# An antibody Fv against a Mesoplasma florum TIR domain-containing protein

Let's begin with the surface that the antibody covered. On our target, a TIR domain-containing protein from Mesoplasma florum, it was a largely helical patch with adjoining strand and loop segments, where leucines, an isoleucine and aromatic rings lay among acids, asparagines and lysines.

Here is the target: MAKNIFISYVHKMNEIDKNKLSNILKLLEYNDCSVKKGEIKEKINDKKIFKEIKINYLSKADITIVLLDQHTMHRKHVDWEIKHSLKLLKKEKLEKIIFLFLKDYSNNNLFSEENCGKRISRIFNNNLASFDYFDNVIKDNKLIDILIKYSFNQNSKNFKGVMYKKLKQNLDCKICEKIN

And here is the starting Fv: VH: DVQLQESGPSLVKPSQTLSLTCSVTGDVRYIRYWSWIRKFPGNRLEYMGFVYQQVGPDYNPSLKSRISITRDTSKNQYYLDLNSVTTEDTATYYCANIGYNYWGQGTLVTVSA VL: DIVLTQSPATLSVTPGNSVSLSCRASQSISTHLHWYQQKSHESPRLLIKYASQLLSGIPSRFSGSGSGTDFTLSINSVETEDFGMYFCQQSKEDPLTFGGGTKLEIK

Structure prediction before any mutation:
């Protein structure tokens, strides 16, 4: 059976990038089991939305891919999806987490808390995920296939410091405030 | 721009190990895996394998018992070792990232007594 | 391993004419078929990925088609710089394999 891939992304900002990745995943015969535009009614509260995401989407995923830009760490629902993916990874119900850096994100110390937030920085420092650049996957579709299929010989799983409480609200950001 | 250059001996005796180096220059930060491919006399191409970020190389099963592909990221160098060669291993050897269409110029290695 | 059979082995053409090169897979590979050109004394060059996707910088006279087991590379109005070897390569199953090549030569 084809592997189920959940894509975590900032819906109002990265939908075009998510659709490009979803098309590549389909070309490579993977199943995109992510939340599609309009699949969850917008009038239900955040707790009910995330319960729906956990039960009907994340629970089915073999792999979580996170599209990462400077706004990703500001968004509570992305943080919730990452934290739940870590829980599934710790329980061995998720195979791996992959981060794809979007091109406008790449000019600094890539894994610092300043660039990717506290949880994501610690995920990288603890070797709990693999990464590459989104543009690399667009240029060479085999790369995401390698990331999905290939073992990185990382047998230790250190969850120290990554399971702290999830964001209760979006972090302050002038650009993120415009899309709320 | 990325430039690849193969280096190593042009002549190897049967039963010895063929060792080649791929030196990479230019902007490599977005190119994350490298392959070795060889072209036999008669224009037959064979994919030998790749290495990705020093983690878990993948090899053509026909070569798996004899091949090693490794990387030194500090030097931007990639290595091919092929053990126990025979005259049937005579070929032009390329390092490449075929998804990005980057290939070295190739190096002819002859295996003869 | 998936065997790719290219035909014809040699194709002679007068510049300005159009040609089609064939690649047949021993089992279905969906659209996971790629086309390379290799000119004399040069390294291979990727032209077409996933059966029909033309790479940036490749002239529009090149096109690819097919799915499953039968694939075609077409060159509309061959130019003198197009002469050389053409290889197909599949990425559906490991190990990756290449076809035996078609030599495109001046008539």

Every structure and binding effect I'll describe was computed, and none was measured. Numbering runs sequentially along each chain, without an antibody scheme. Binder residues carry VH or VL, and the others belong to the target. Each variant was built on the best design so far, the baseline, and compared with it.

## CDR-H1 and CDR-L1

Introducing VH I31L + VL H32Q into the binder raised its predicted affinity for the target. VH position 31 made no steady contact as either isoleucine or leucine. VL H32 had hydrogen-bonded to the backbone of L27 and rested against L28. The glutamine stayed against L28 but bonded to E29 instead, while VL S30 and VL K92 also settled against E29. That gathering around the glutamate may explain the gain, but the mutations came together, so neither can take the credit. The pair became the baseline.

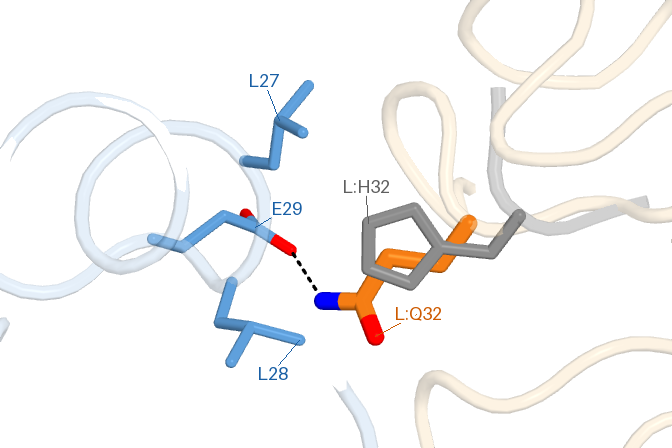
VL H32Q is shown with the old side chain in gray, the new one in orange, and target L27, L28 and E29 in blue. These views use one predicted model apiece and draw its polar contacts as dashes; only those that persist from model to model count as bonds in the text.

So, the VH Y33F variant versus the baseline: they were predicted to bind about the same. Both rings lay against I146, which suggests that the hydroxyl added little. The tyrosine stayed.

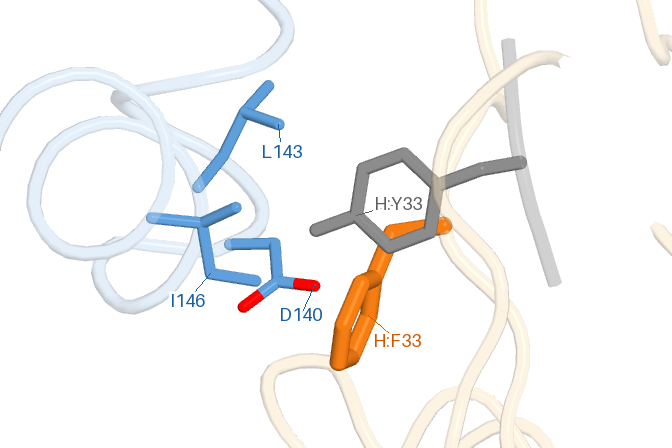
VH Y33F is shown with target D140, L143 and I146.

Predicted affinity after VH L31E was essentially unchanged. The leucine had no lasting contact and the glutamate only grazed N136, so this position probably had little to work with. The baseline stood.

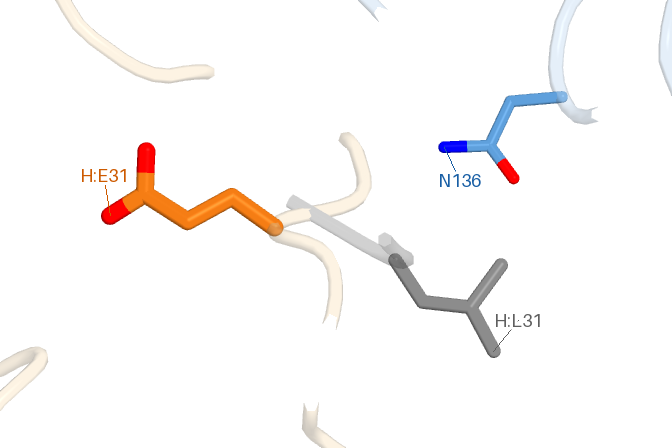
VH L31E is shown beside target N136.

## CDR-H3 and CDR-L1

VH N97V was evaluated for its effect on binding, and the computed call was neutral. Polar or hydrophobic, this CDR-H3 side chain scarcely reached D140. The mutation was not kept.

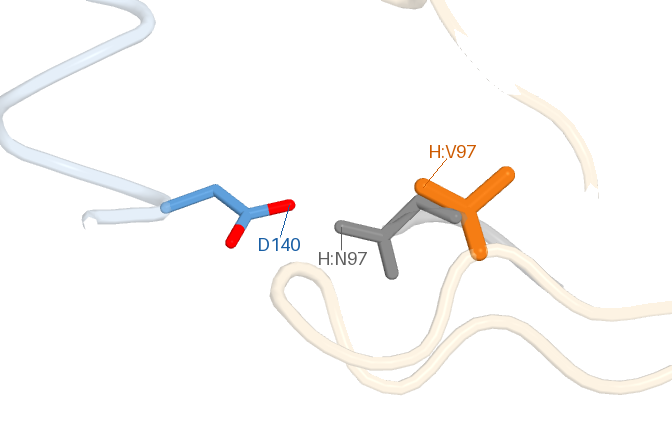
VH N97V is shown beside target D140.

Introducing VL S30R lowered the binder's predicted affinity. The serine in CDR-L1 had rested against E29, and the arginine kept that contact and added a salt bridge. But look at what went missing: the hydrogen bond from VL Q32 to E29, the contact of VL Y50 with L28, and the salt bridge from VH R29 to D104. My reading is that arginine competed for a glutamate that already had partners. The serine stayed.

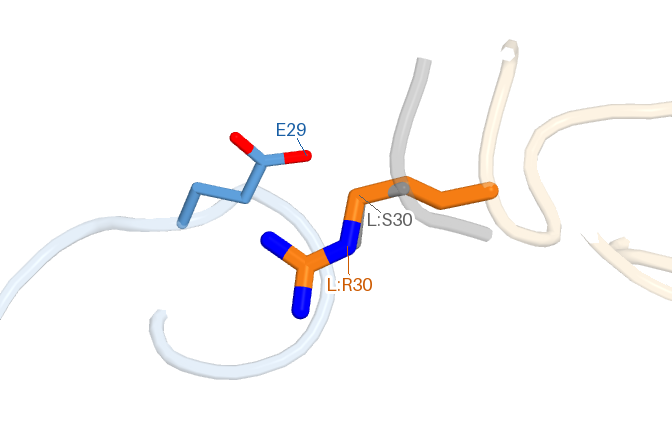
VL S30R is shown beside target E29.

## CDR-H1 and the VL framework

So, VH Y30I against the baseline: modelled binding was about the same. The tyrosine had lain against D104, Y133 and N136, hydrogen-bonding to D104 and, through its backbone, to N136. Isoleucine merely brushed N136. However, the backbone of VH R29 picked up a hydrogen bond to N136, which may have offset the loss. The baseline did not change.

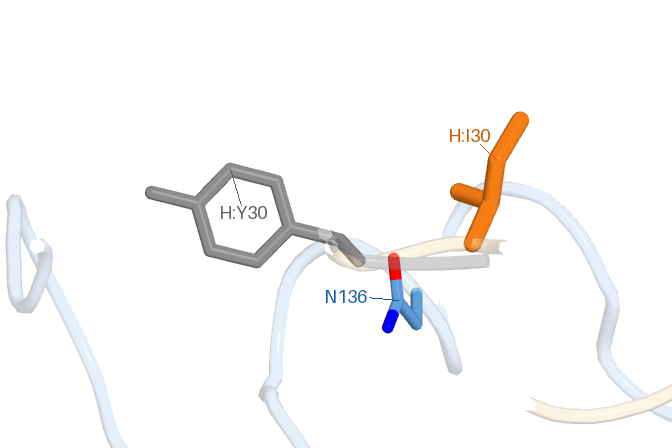
VH Y30I is shown near target N136, with the old binder laid onto the new pose.

Predicted affinity after VH R32N was improved. In the baseline, this CDR-H1 arginine had simply leaned on D132. Asparagine made a hydrogen bond to it, and VH Y52 also came to rest against that aspartate. You might expect an acid to prefer arginine, but a short amide apparently fitted better, perhaps by leaving room for the tyrosine. This mutation joined the baseline.

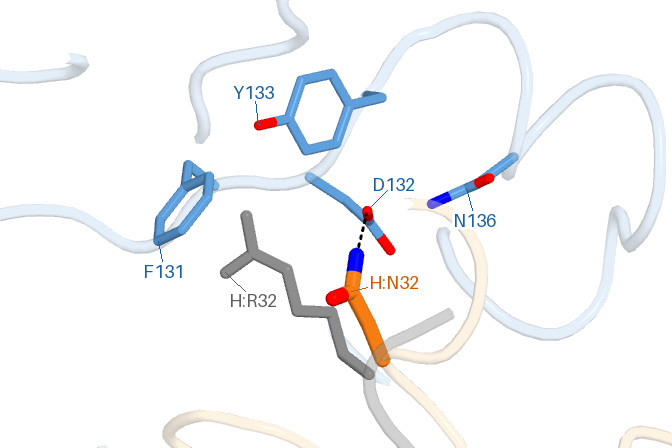
VH R32N is shown with target F131, D132, Y133 and N136.

When VL K49D was evaluated, the predicted effect on binding was unfavorable. This framework lysine had only skimmed I138 and K139. Aspartate formed a salt bridge with K142, and VL S30 gained a hydrogen bond to E29, but VL D94 lost its own bridge to K142. The new acid seems to have taken over an existing partner, so the pairing was only a trade. The variant was dropped.

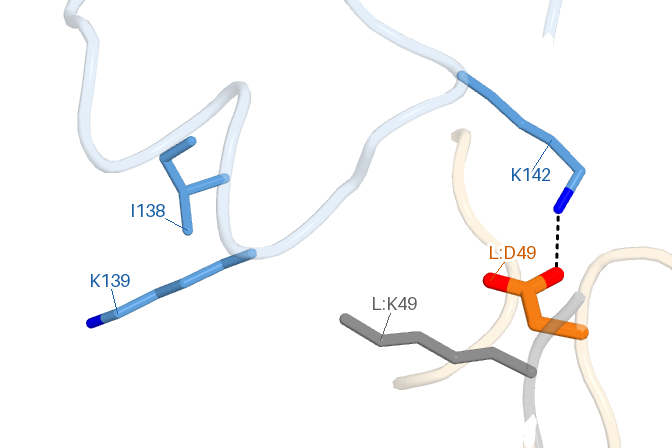
VL K49D is shown with target I138, K139 and K142.

## The loop around target D104

Introducing VH Y30Q kept predicted affinity about where it was. In the model of this baseline, the CDR-H1 tyrosine made only a glancing contact with N136, so its placement evidently varied between predictions. Glutamine sat against D104 and Y133, with a hydrogen bond to D104 and a backbone bond to N136. Meanwhile, VL K92 lost its backbone bond to K149, possibly cancelling any gain. The tyrosine remained.

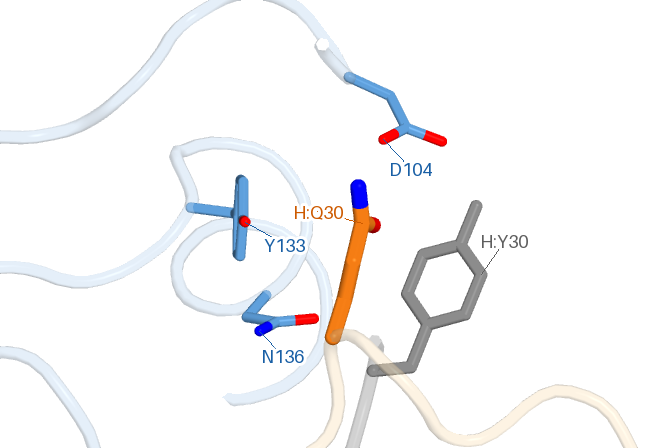
VH Y30Q is shown with target D104, Y133 and N136.

So, one position over, VH R29S versus the baseline: the two were expected to bind about equally. The arginine's salt bridge to D104 disappeared, and serine found no steady partner. The contact of VL S30 with E29 and the backbone bond from VL K92 to K149 went too. The contacts don't explain why those losses were tolerated. The baseline stood.

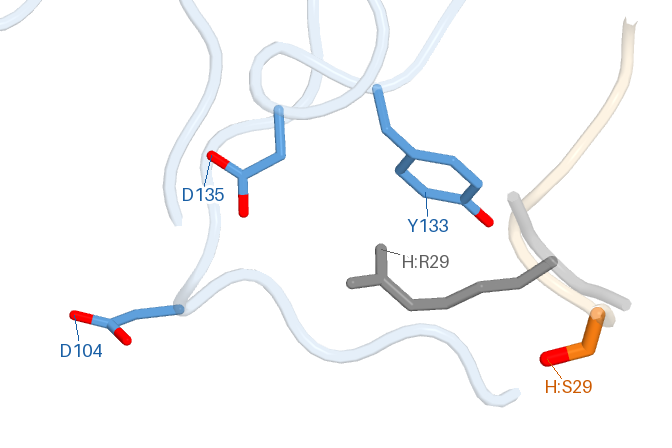
VH R29S is shown with target D104, Y133 and D135.

Computed affinity after VH R29E was also about unchanged. Reversing the charge removed the bridge to D104, and the glutamate lay against N107 instead. Together with the serine result, that suggests the bridge was worth little. Again, the arginine stayed.

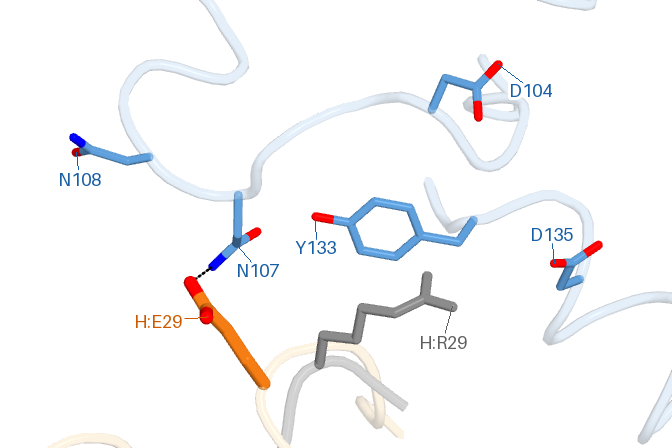
VH R29E is shown with target D104, N107, N108, Y133 and D135.

## The VH loops along the target's helices

VH Y33R was evaluated for its effect on binding, and the predicted call was favorable. The CDR-H1 tyrosine had rested on L143 and I146. Arginine kept both contacts, added one with K142, and formed a salt bridge with D140, while VH Y100 also closed onto D140. Arginine has a hydrocarbon stalk and a charged tip, so it could plausibly serve the hydrophobic residues and the acid at once, offering a charge that tyrosine and phenylalanine lacked. It was carried into the baseline.

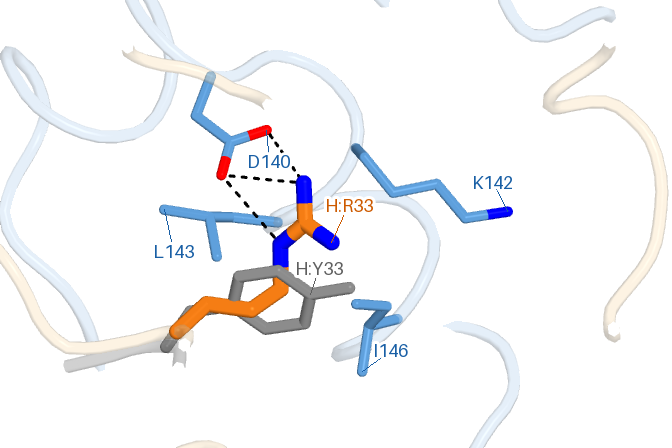
VH Y33R is shown with target D140, K142, L143 and I146.

Introducing VH Y100L + VL T31K left modelled affinity much the same. In CDR-H3, leucine retained the tyrosine's contact with K139 but gave up D140 and the hydrogen bond to N136. VH Y30 shifted onto K139, leaving D104 and Y133 and losing its backbone bond to N136. In CDR-L1, threonine and lysine alike hardly reached L27. The contacts don't account for the even result, and we can't separate the two mutations. Neither was kept.

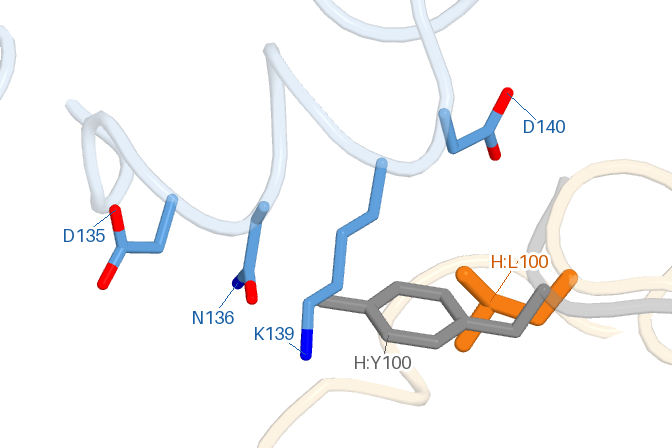
VH Y100L is shown with target D135, N136, K139 and D140.

So, the VH Y52D variant versus the baseline: the variant was predicted to bind far more weakly. This CDR-H2 tyrosine had hydrogen-bonded to D132 and nestled against D132, L143, I146 and L147. With aspartate, the complex could not be modelled reliably, so I have no new contacts to describe. Presumably, losing the ring uncovered the hydrophobic patch while placing a negative charge near D132. The tyrosine stayed.

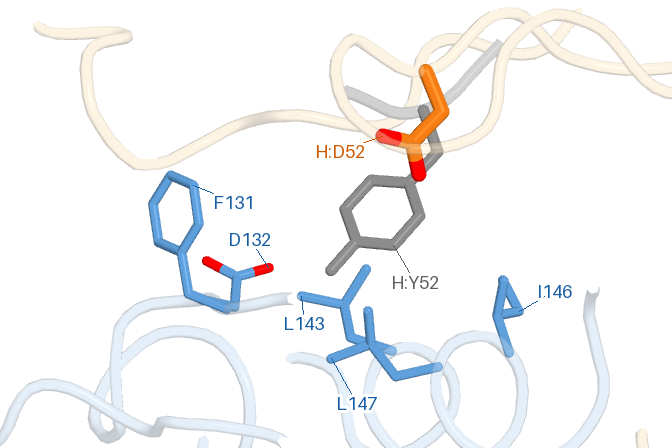
VH Y52D is shown with target F131, D132, L143, I146 and L147, with the variant laid onto the earlier design's pose.

## The whole interface

The best design carried VH I31L + VH R32N + VH Y33R + VL H32Q. It was predicted to bind far better than the start, and its interface was modelled with confidence.

Here is its sequence: VH: DVQLQESGPSLVKPSQTLSLTCSVTGDVRYLNRWSWIRKFPGNRLEYMGFVYQQVGPDYNPSLKSRISITRDTSKNQYYLDLNSVTTEDTATYYCANIGYNYWGQGTLVTVSA VL: DIVLTQSPATLSVTPGNSVSLSCRASQSISTQLHWYQQKSHESPRLLIKYASQLLSGIPSRFSGSGSGTDFTLSINSVETEDFGMYFCQQSKEDPLTFGGGTKLEIK

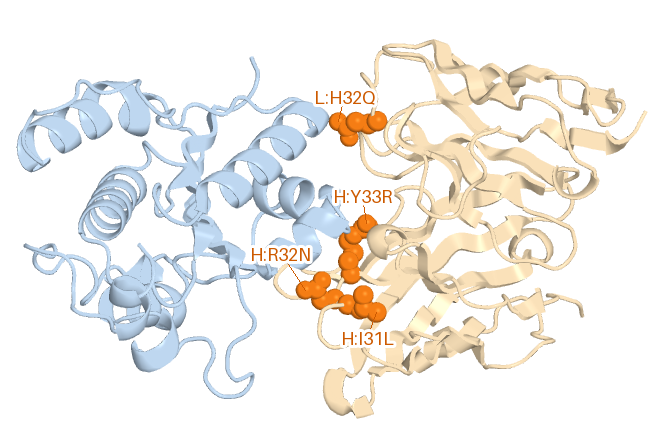
The final complex is shown with the target in pale blue, the binder in pale orange, and the side chains changed from the start as orange spheres.

What, then, did this target want? The predictions favored tyrosine at VH 52, covering L143, I146 and L147 while bonding to D132. They favored a short amide at VH 32 for that same aspartate, and arginine at VH 33 to span the hydrophobic patch and D140. Glutamine at VL 32, bonding to E29, was favored too, though only tested together with VH I31L. VH F50 and VH V55 covered I146 and Y150 but were never varied, while VH positions 29, 30, 31 and 97 tolerated the replacements tried.

The predictions argued most strongly against an acid in place of the VH Y52 ring. They also disfavored new charges beside E29 and K142, which already had partners in VL K92 and VL D94. So before you add a salt bridge on this surface, ask what it might displace.